# Designing a minibinder against a DUF5615 domain

A tryptophan sits on a β-strand of this target, a DUF5615 domain-containing protein from a Verrucomicrobiota bacterium. The starting 92-residue minibinder pairs its first strand with that residue's backbone and lays its first helix against the ring. All structures and effects here come from computational prediction, and none has been confirmed by experiment.

Target sequence: MVESAKFFGALNAEEAAQISKRHNVTWVIAYDADRLARNSAPILEHPVSPNAFCYLLDRRPSEVPPFLRLMAQTGRFKLFRALNP

Starting binder: SMFNLFEDENGKPFIDSGGMPAPAGAAGAASPSDADPKNVEDYYKLLDVYEKERKKEIAKIKDPKKRKEQEKRFDELIKYLRDQAAYLLAAN

Predicted complex (target, then binder):
Amino acid sequence: MVESAKFFGALNAEEAAQISKRHNVTWVIAYDADRLARNSAPILEHPVSPNAFCYLLDRRPSEVPPFLRLMAQTGRFKLFRALNP
Amino acid sequence: SMFNLFEDENGKPFIDSGGMPAPAGAAGAASPSDADPKNVEDYYKLLDVYEKERKKEIAKIKDPKKRKEQEKRFDELIKYLRDQAAYLLAAN
């Protein structure tokens, strides 16, 4: 729970990649970053940045960093494969 | 509800805090768009791709004990995700 909030709330691609490697993340499903950010803020005990990683995954899925590959998008839902080097 | 999640190399899911199931009658807690049949259909389609790709990866695991454990974990996860979406749809 806290680990997923830290991943989606990460401030930049490097931080998200470090969390992905630490947990050996393989697959990610993302949508509705606004709701995710609202739900994550109490867990993190601070607001989620408007530039957080969840917004990139939700709004610009084709622009994700190289450790993620967009595998599918159906409507508002996105599926990524993590390519932890 | 429909979830943001990630899965680790052992198939253990990390579901977001907002992924608690929306119970029947909790109309104020659920977004109307979450219950839209088109959105539920799109989510099922995404889960079909996820299942197809994940099962291909699991089949390549050489250790039979690890393969069986990940098969079981994934079958439970994908059923849970589909059941939550079906529950939300039926509640409307």
């Amino acid at each position: 729970m806290v680990e997923s909030a830290k991943f989606f709330g990460a401030l930049n691609a490097e931080e998200a990649a470090q969390i992905s490697k630490r947990h050996n993340v393989t697959w990610v499903i993302a949508y509705d970053a606004d709701r995710l950010a609202r739900n994550s803020a109490p867990i993190l005990e601070h607001p989620v940045s408007p530039n957080a990683f969840c917004y990139l995954l939700d709004r610009r899925p084709s622009e994700v960093p190289p450790f993620l590959r967009l595998m599918a998008q159906t409507g508002r839902f996105k599926l990524f494969r993590a390519l932890n080097p | 509800s429909m979830f943001n999640l990630f899965e680790d190399e052992n198939g253990k899911p990390f579901i977001d805090s907002g992924g608690m199931p929306a119970p029947a009658g909790a109309a104020g807690a659920a977004s109307p768009s979450d219950a839209d049949p088109k959105n539920v259909e799109d989510y099922y389609k995404l889960l079909d791709v996820y299942e197809k790709e994940r099962k291909k990866e699991i089949a390549k695991i050489k250790d039979p004990k690890k393969r069986k454990e990940q098969e079981k974990r994934f079958d439970e996860l994908i059923k849970y995700l589909r059941d939550q979406a079906a529950y939300l749809l039926a509640a409307n």

The tryptophan is target W27, and the binder helix also covers target I29, A72, F77 and L79. Every edit is made in the binder and compared with the parent sequence, meaning the best design so far.

## The first helix and the binder strands

Round 1 tries N39D, which is predicted to be neutral. The asparagine rests against target R76, while the aspartate forms a salt bridge with it and a hydrogen bond to target Y31. Binder M2 loses contacts, possibly offsetting the gain, and the parent sequence stays.

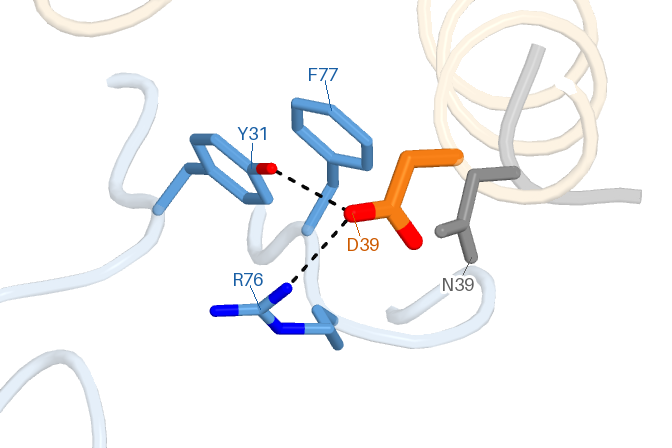
N39D beside target Y31, R76 and F77, with the old side chain gray, the new one orange and target residues blue. Only one of the repeated predictions is pictured each time, with dashes for its possible hydrogen bonds; only those that persist from model to model count as bonds in the text.

Round 2 combines Y50L and R54F, with no expected change in affinity. L50 keeps target W27 and L79 but loses I29, and F54 only grazes the tryptophan that the arginine lay against. The pose shifts, and new contacts elsewhere may compensate. Neither edit is kept.

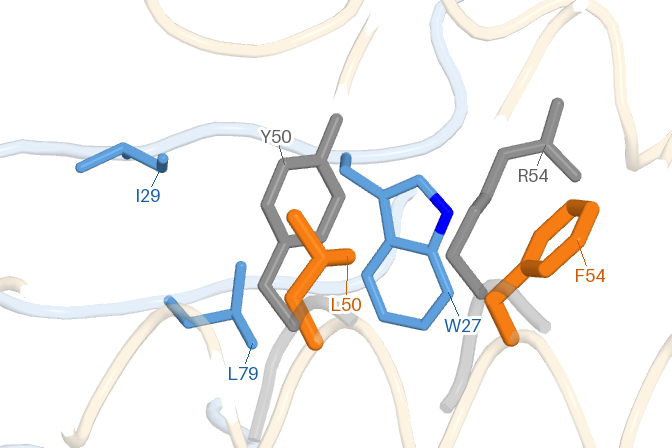
Y50L and R54F with target W27, I29 and L79.

In round 3, R54P is predicted to be strongly deleterious. Proline still touches target W27, but the binder shifts. Since proline lacks the amide hydrogen that a helix needs, backbone strain is the likely cause.

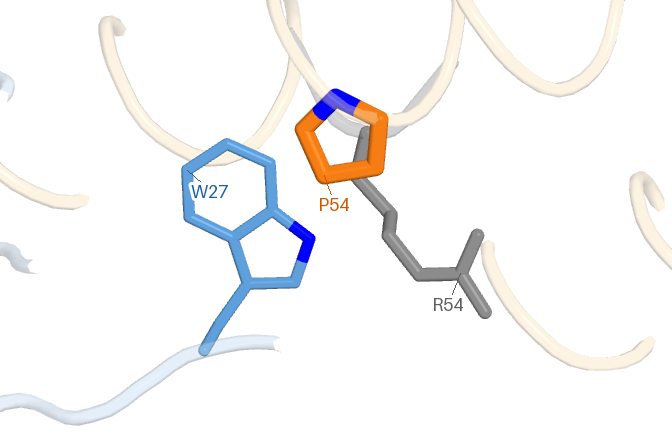
R54P next to target W27.

With S17F and V49Y, round 4 is far less likely to bind, by the model. In the parent sequence, S17 hydrogen-bonds to the backbone of target N39, and V49 fits against target A72 and L79. The variant cannot be placed reliably. Either ring could be too bulky for its site.

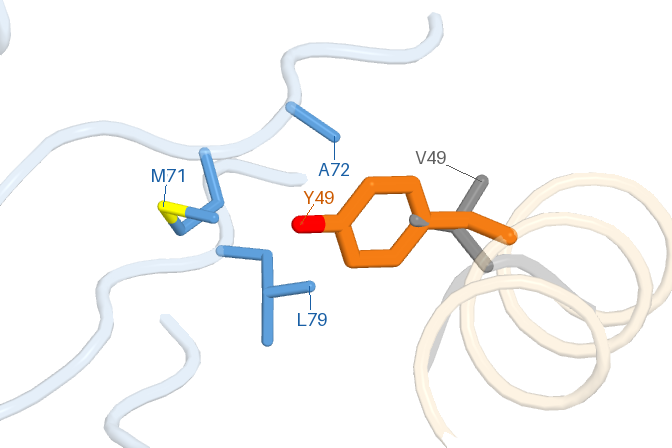
V49Y with target M71, A72 and L79.

Round 5 pairs E7K with Y43L and is predicted to be neutral. Position 7 loses its backbone hydrogen bonds to target T26 and W27 as the pose moves, while L43 retains the contact with target F77. The contacts do not explain why that loss is tolerated. The parent sequence is unchanged.

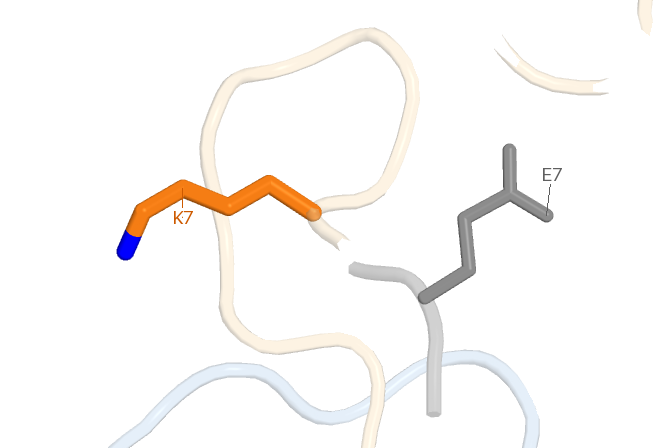
E7K, with the old binder laid onto the new pose and no target residue near enough to draw.

L46D, in round 6, is expected to reduce affinity sharply. The leucine nestles among target I29, A72, F77, K78 and L79, and with aspartate no dependable pose emerges. Burying a charge in this largely nonpolar patch is probably too costly.

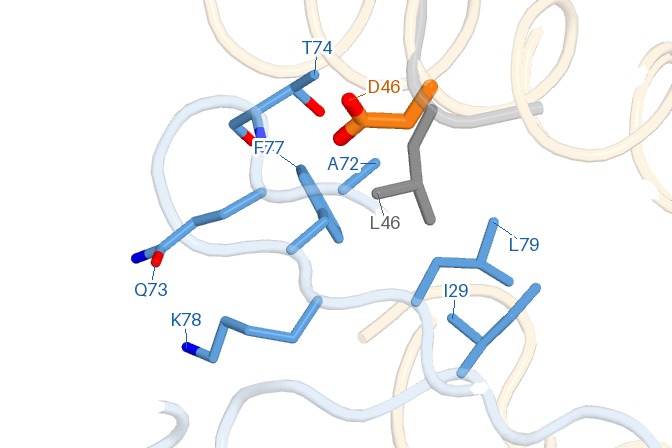
L46D laid onto the earlier pose, among target I29, A72, F77 and L79.

Round 7 makes F14M and D42H, leaving predicted affinity about level, and neither is retained. Position 14 trades packing on target E3 for glancing contact with S4 and H23. H42 meets target T74, G75 and F77 just as aspartate does, including a backbone hydrogen bond that needs no particular side chain.

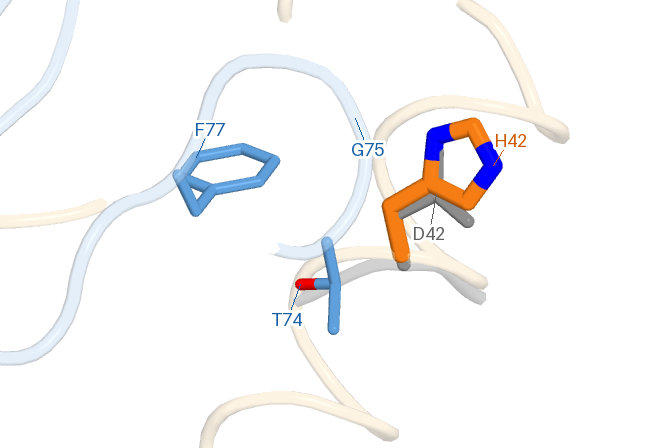
D42H against target T74, G75 and F77.

Round 8, N39W, is about as likely to bind as the parent sequence, by the model, and is set aside. Packing moves from target R76 to F77. With both aspartate and tryptophan tolerated, this position appears permissive.

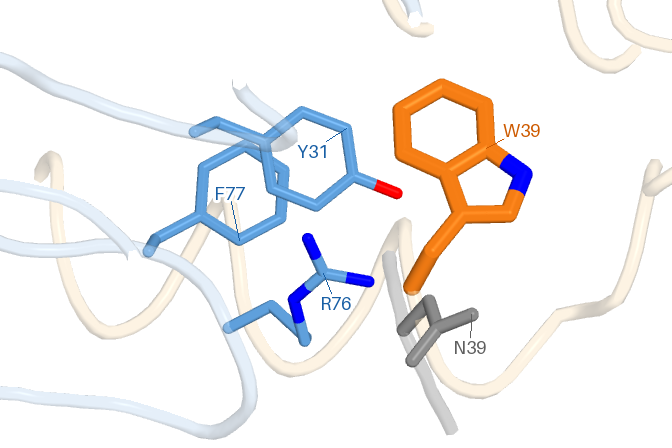
N39W near target Y31, R76 and F77.

Round 9 introduces L47P, and predicted affinity falls steeply. The leucine only brushes target I29, yet the variant has no trustworthy placement. Proline probably distorts the helix right beside binder L46.

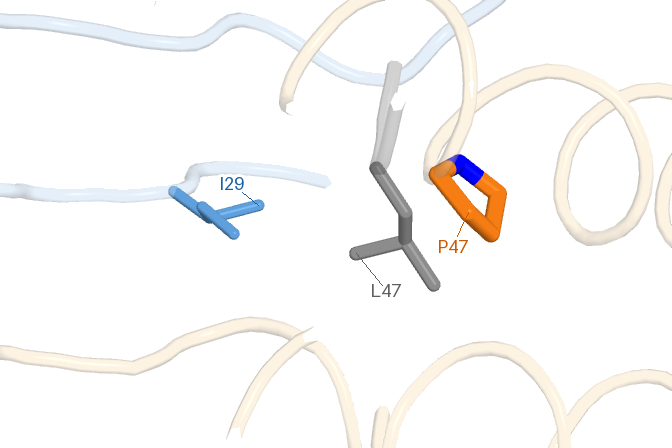
L47P beside target I29.

In round 10, L46K is predicted to be highly deleterious. Leucine's packing around target I29, F77 and L79 again gives way to an uncertain pose. Both charges fare badly, which suggests that the patch needs a nonpolar partner.

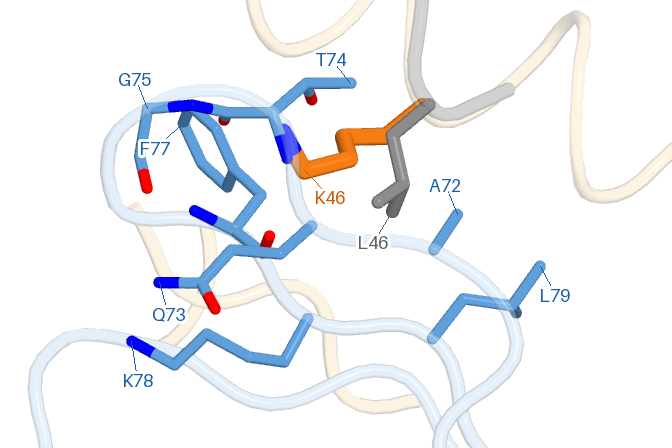
L46K laid onto the earlier pose, with target A72, T74, F77 and L79.

## Polar contacts around the helix

Round 11 tests D34Y, which is predicted to be neutral and is not kept. Aspartate has a hydrogen bond to target Y31 and a salt bridge to R35, whereas tyrosine merely skims R35. Relief from repulsion by target D32 may balance those losses.

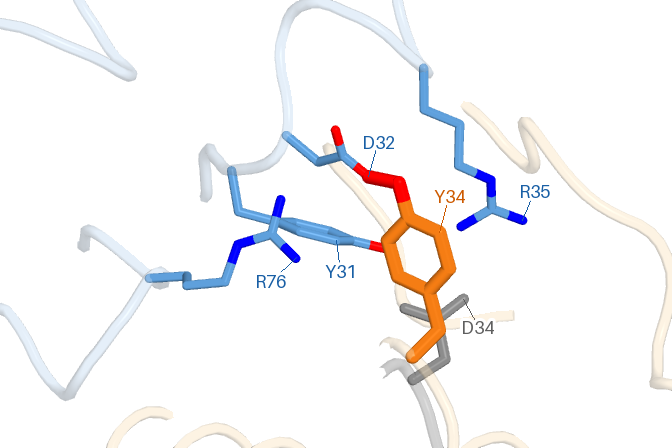
D34Y with target Y31, D32, R35 and R76.

K45F makes round 12 much less likely to bind, by the model. The lysine lies against target T74, and the variant finds no reliable pose. An aromatic ring may suit this polar spot poorly, though the contact alone hardly explains so large an effect.

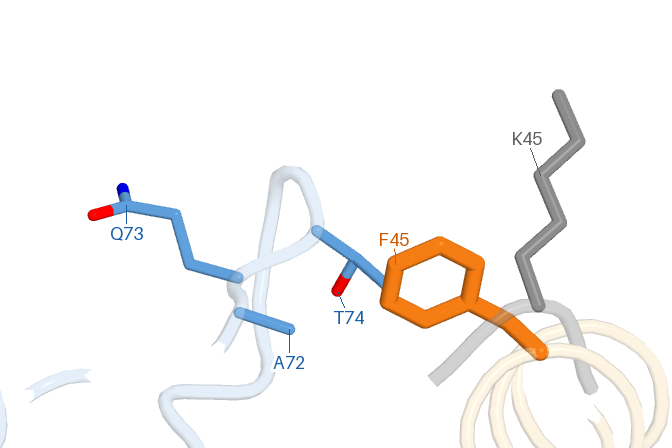
K45F near target A72, Q73 and T74.

## The strand pairing and the helix face

Round 13 combines L5I and Y43F, which together are expected to enhance affinity. L5 pairs with the backbone of target I29, but I5 pairs with target T26 and W27, so the strand has slid by two residues. Binder M2 now reaches target F8, A30 and A33, while F43 stays on target F77. Isoleucine's preference for strands may favor this register, but neither edit is tested alone. Both enter the parent sequence.

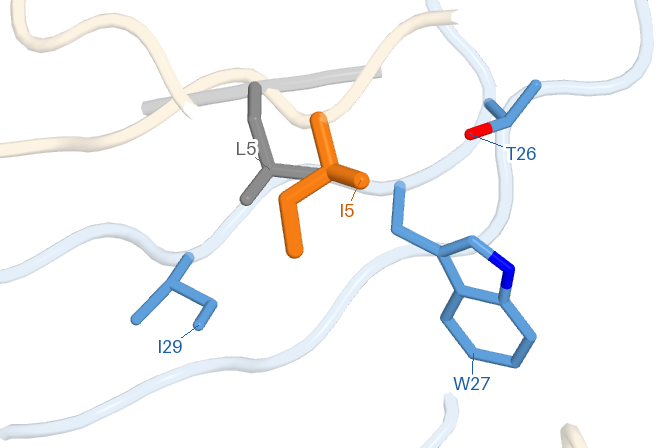
L5I with target T26, W27 and I29, the old binder laid onto the new pose.

Round 14, L46Q with A91W, is predicted to be deleterious. Glutamine hydrogen-bonds to target T74 but gives up leucine's packing on I29, A72 and K78. Position 91, previously without a steady contact, gains a backbone hydrogen bond to target R35. Lost nonpolar packing would fit the other results at position 46, although W91 may contribute.

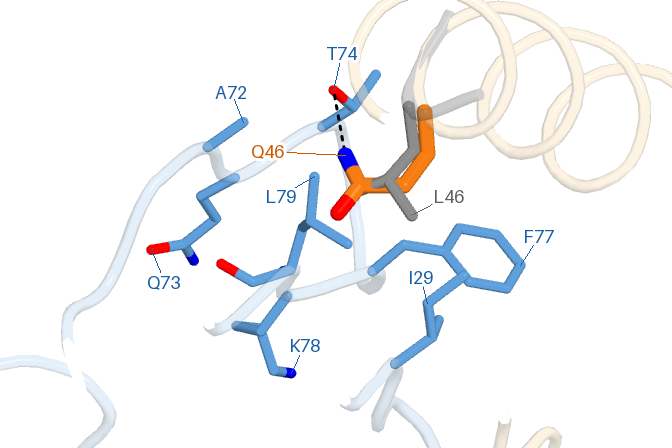
L46Q among target I29, A72, T74, F77 and L79.

## Along the binder strands

In round 15, N4F is predicted to be beneficial. The asparagine hydrogen-bonds to target S4 and touches F8 and V25. Phenylalanine fills a broader site lined by target E3, S4, F7, F8, H23, V25 and V28, much of which binder F6 occupies in the starting design. Restoring a ring among these aromatic and aliphatic groups plausibly outweighs the lost hydrogen bond. The edit is carried forward.

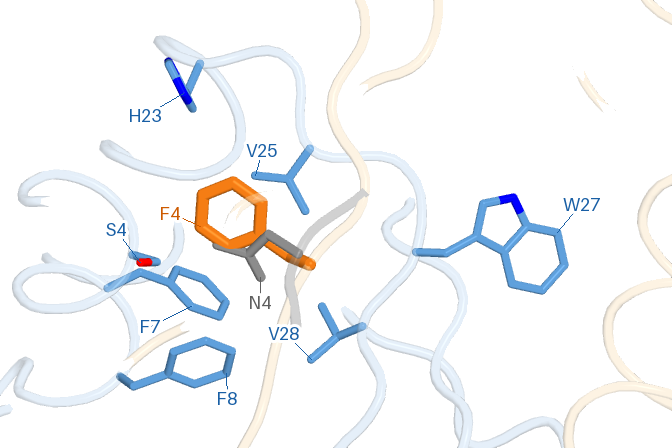
N4F with target F7, F8, H23, V25 and V28.

Round 16 makes I5A and F6T, and the pair is expected to reduce affinity. A5 preserves the backbone pairing but no longer packs against target W27. T6 keeps target H23 and adds N24 and V25. Uncovering the tryptophan, which binder R54 also leaves, may be the cost, but the edits cannot be separated.

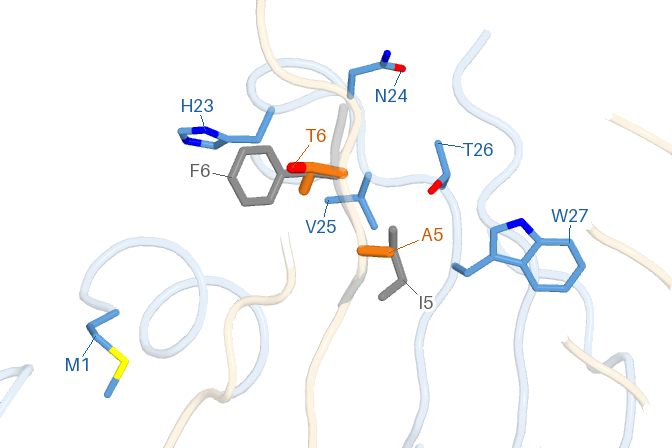
I5A and F6T along target H23, N24, V25, T26 and W27.

With D8T and S17T, round 17 is less likely to bind, by the model. Position 8 stays in marginal contact near target N24, while position 17 loses its backbone hydrogen bond to target S4. Binder S1 also unpairs from target Y31 and D32. Either loss could matter, and either edit could be responsible.

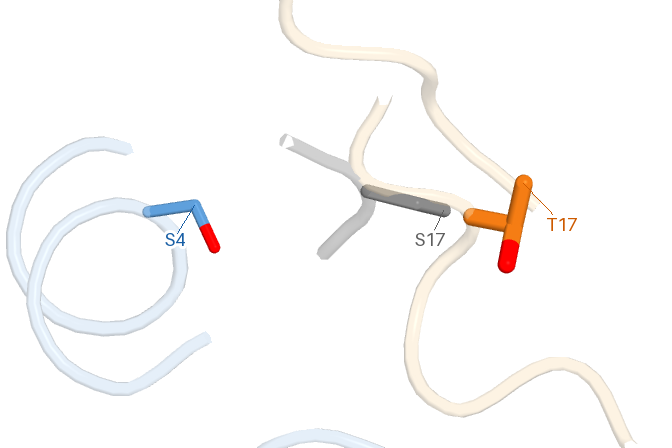
S17T beside target S4.

Round 18 tries S1P, which is predicted to be deleterious. Serine pairs with the backbones of target Y31 and D32. Proline keeps the Y31 bond and leans on Y31 and R35, but loses the D32 bond, which may loosen the end of the strand.

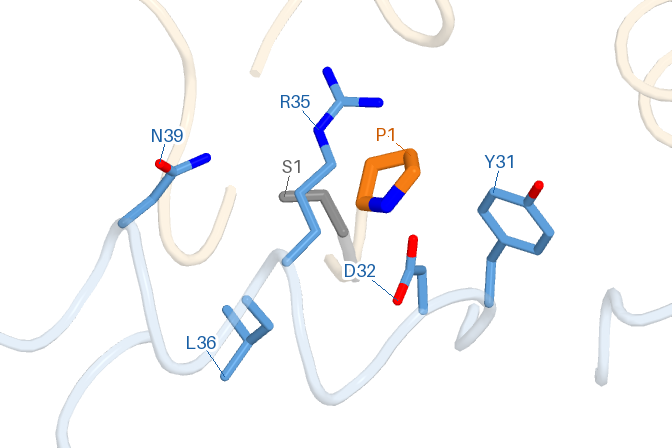
S1P with target Y31, D32 and R35.

## The whole interface

The best design is the one from round 15, carrying N4F, L5I and Y43F. By the model, it is far more likely to bind than the starting design, and its interface is predicted with confidence.

Final binder: SMFFIFEDENGKPFIDSGGMPAPAGAAGAASPSDADPKNVEDFYKLLDVYEKERKKEIAKIKDPKKRKEQEKRFDELIKYLRDQAAYLLAAN

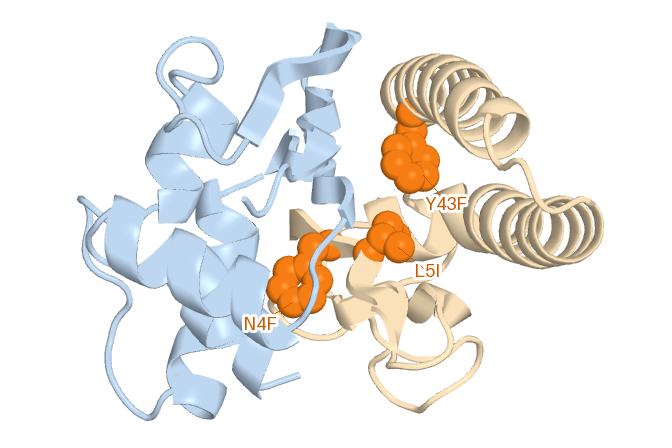
The final complex, with the target pale blue, the binder pale orange and the side chains changed by N4F, L5I and Y43F as orange spheres.

The predictions favor a binder strand that pairs along target N24 to D32. It carries serine at position 1, methionine at 2 against target F8 and L36, an aromatic ring at 4 beside target F7 and F8, and a branched nonpolar side chain at 5 against target W27. On the helix, they favor leucine at 46 in the patch around target I29 and L79, and a hydrophobic residue at 43 against target F77.

Binder positions 34 and 39 appear tolerant. The changes to avoid, as modelled, are a charge at 46, phenylalanine at 45, and proline within the first helix or at position 1. Glutamine at 46, larger side chains at 17 and 49, and smaller ones at 5 and 6 are also suspect, though that evidence comes only from paired edits.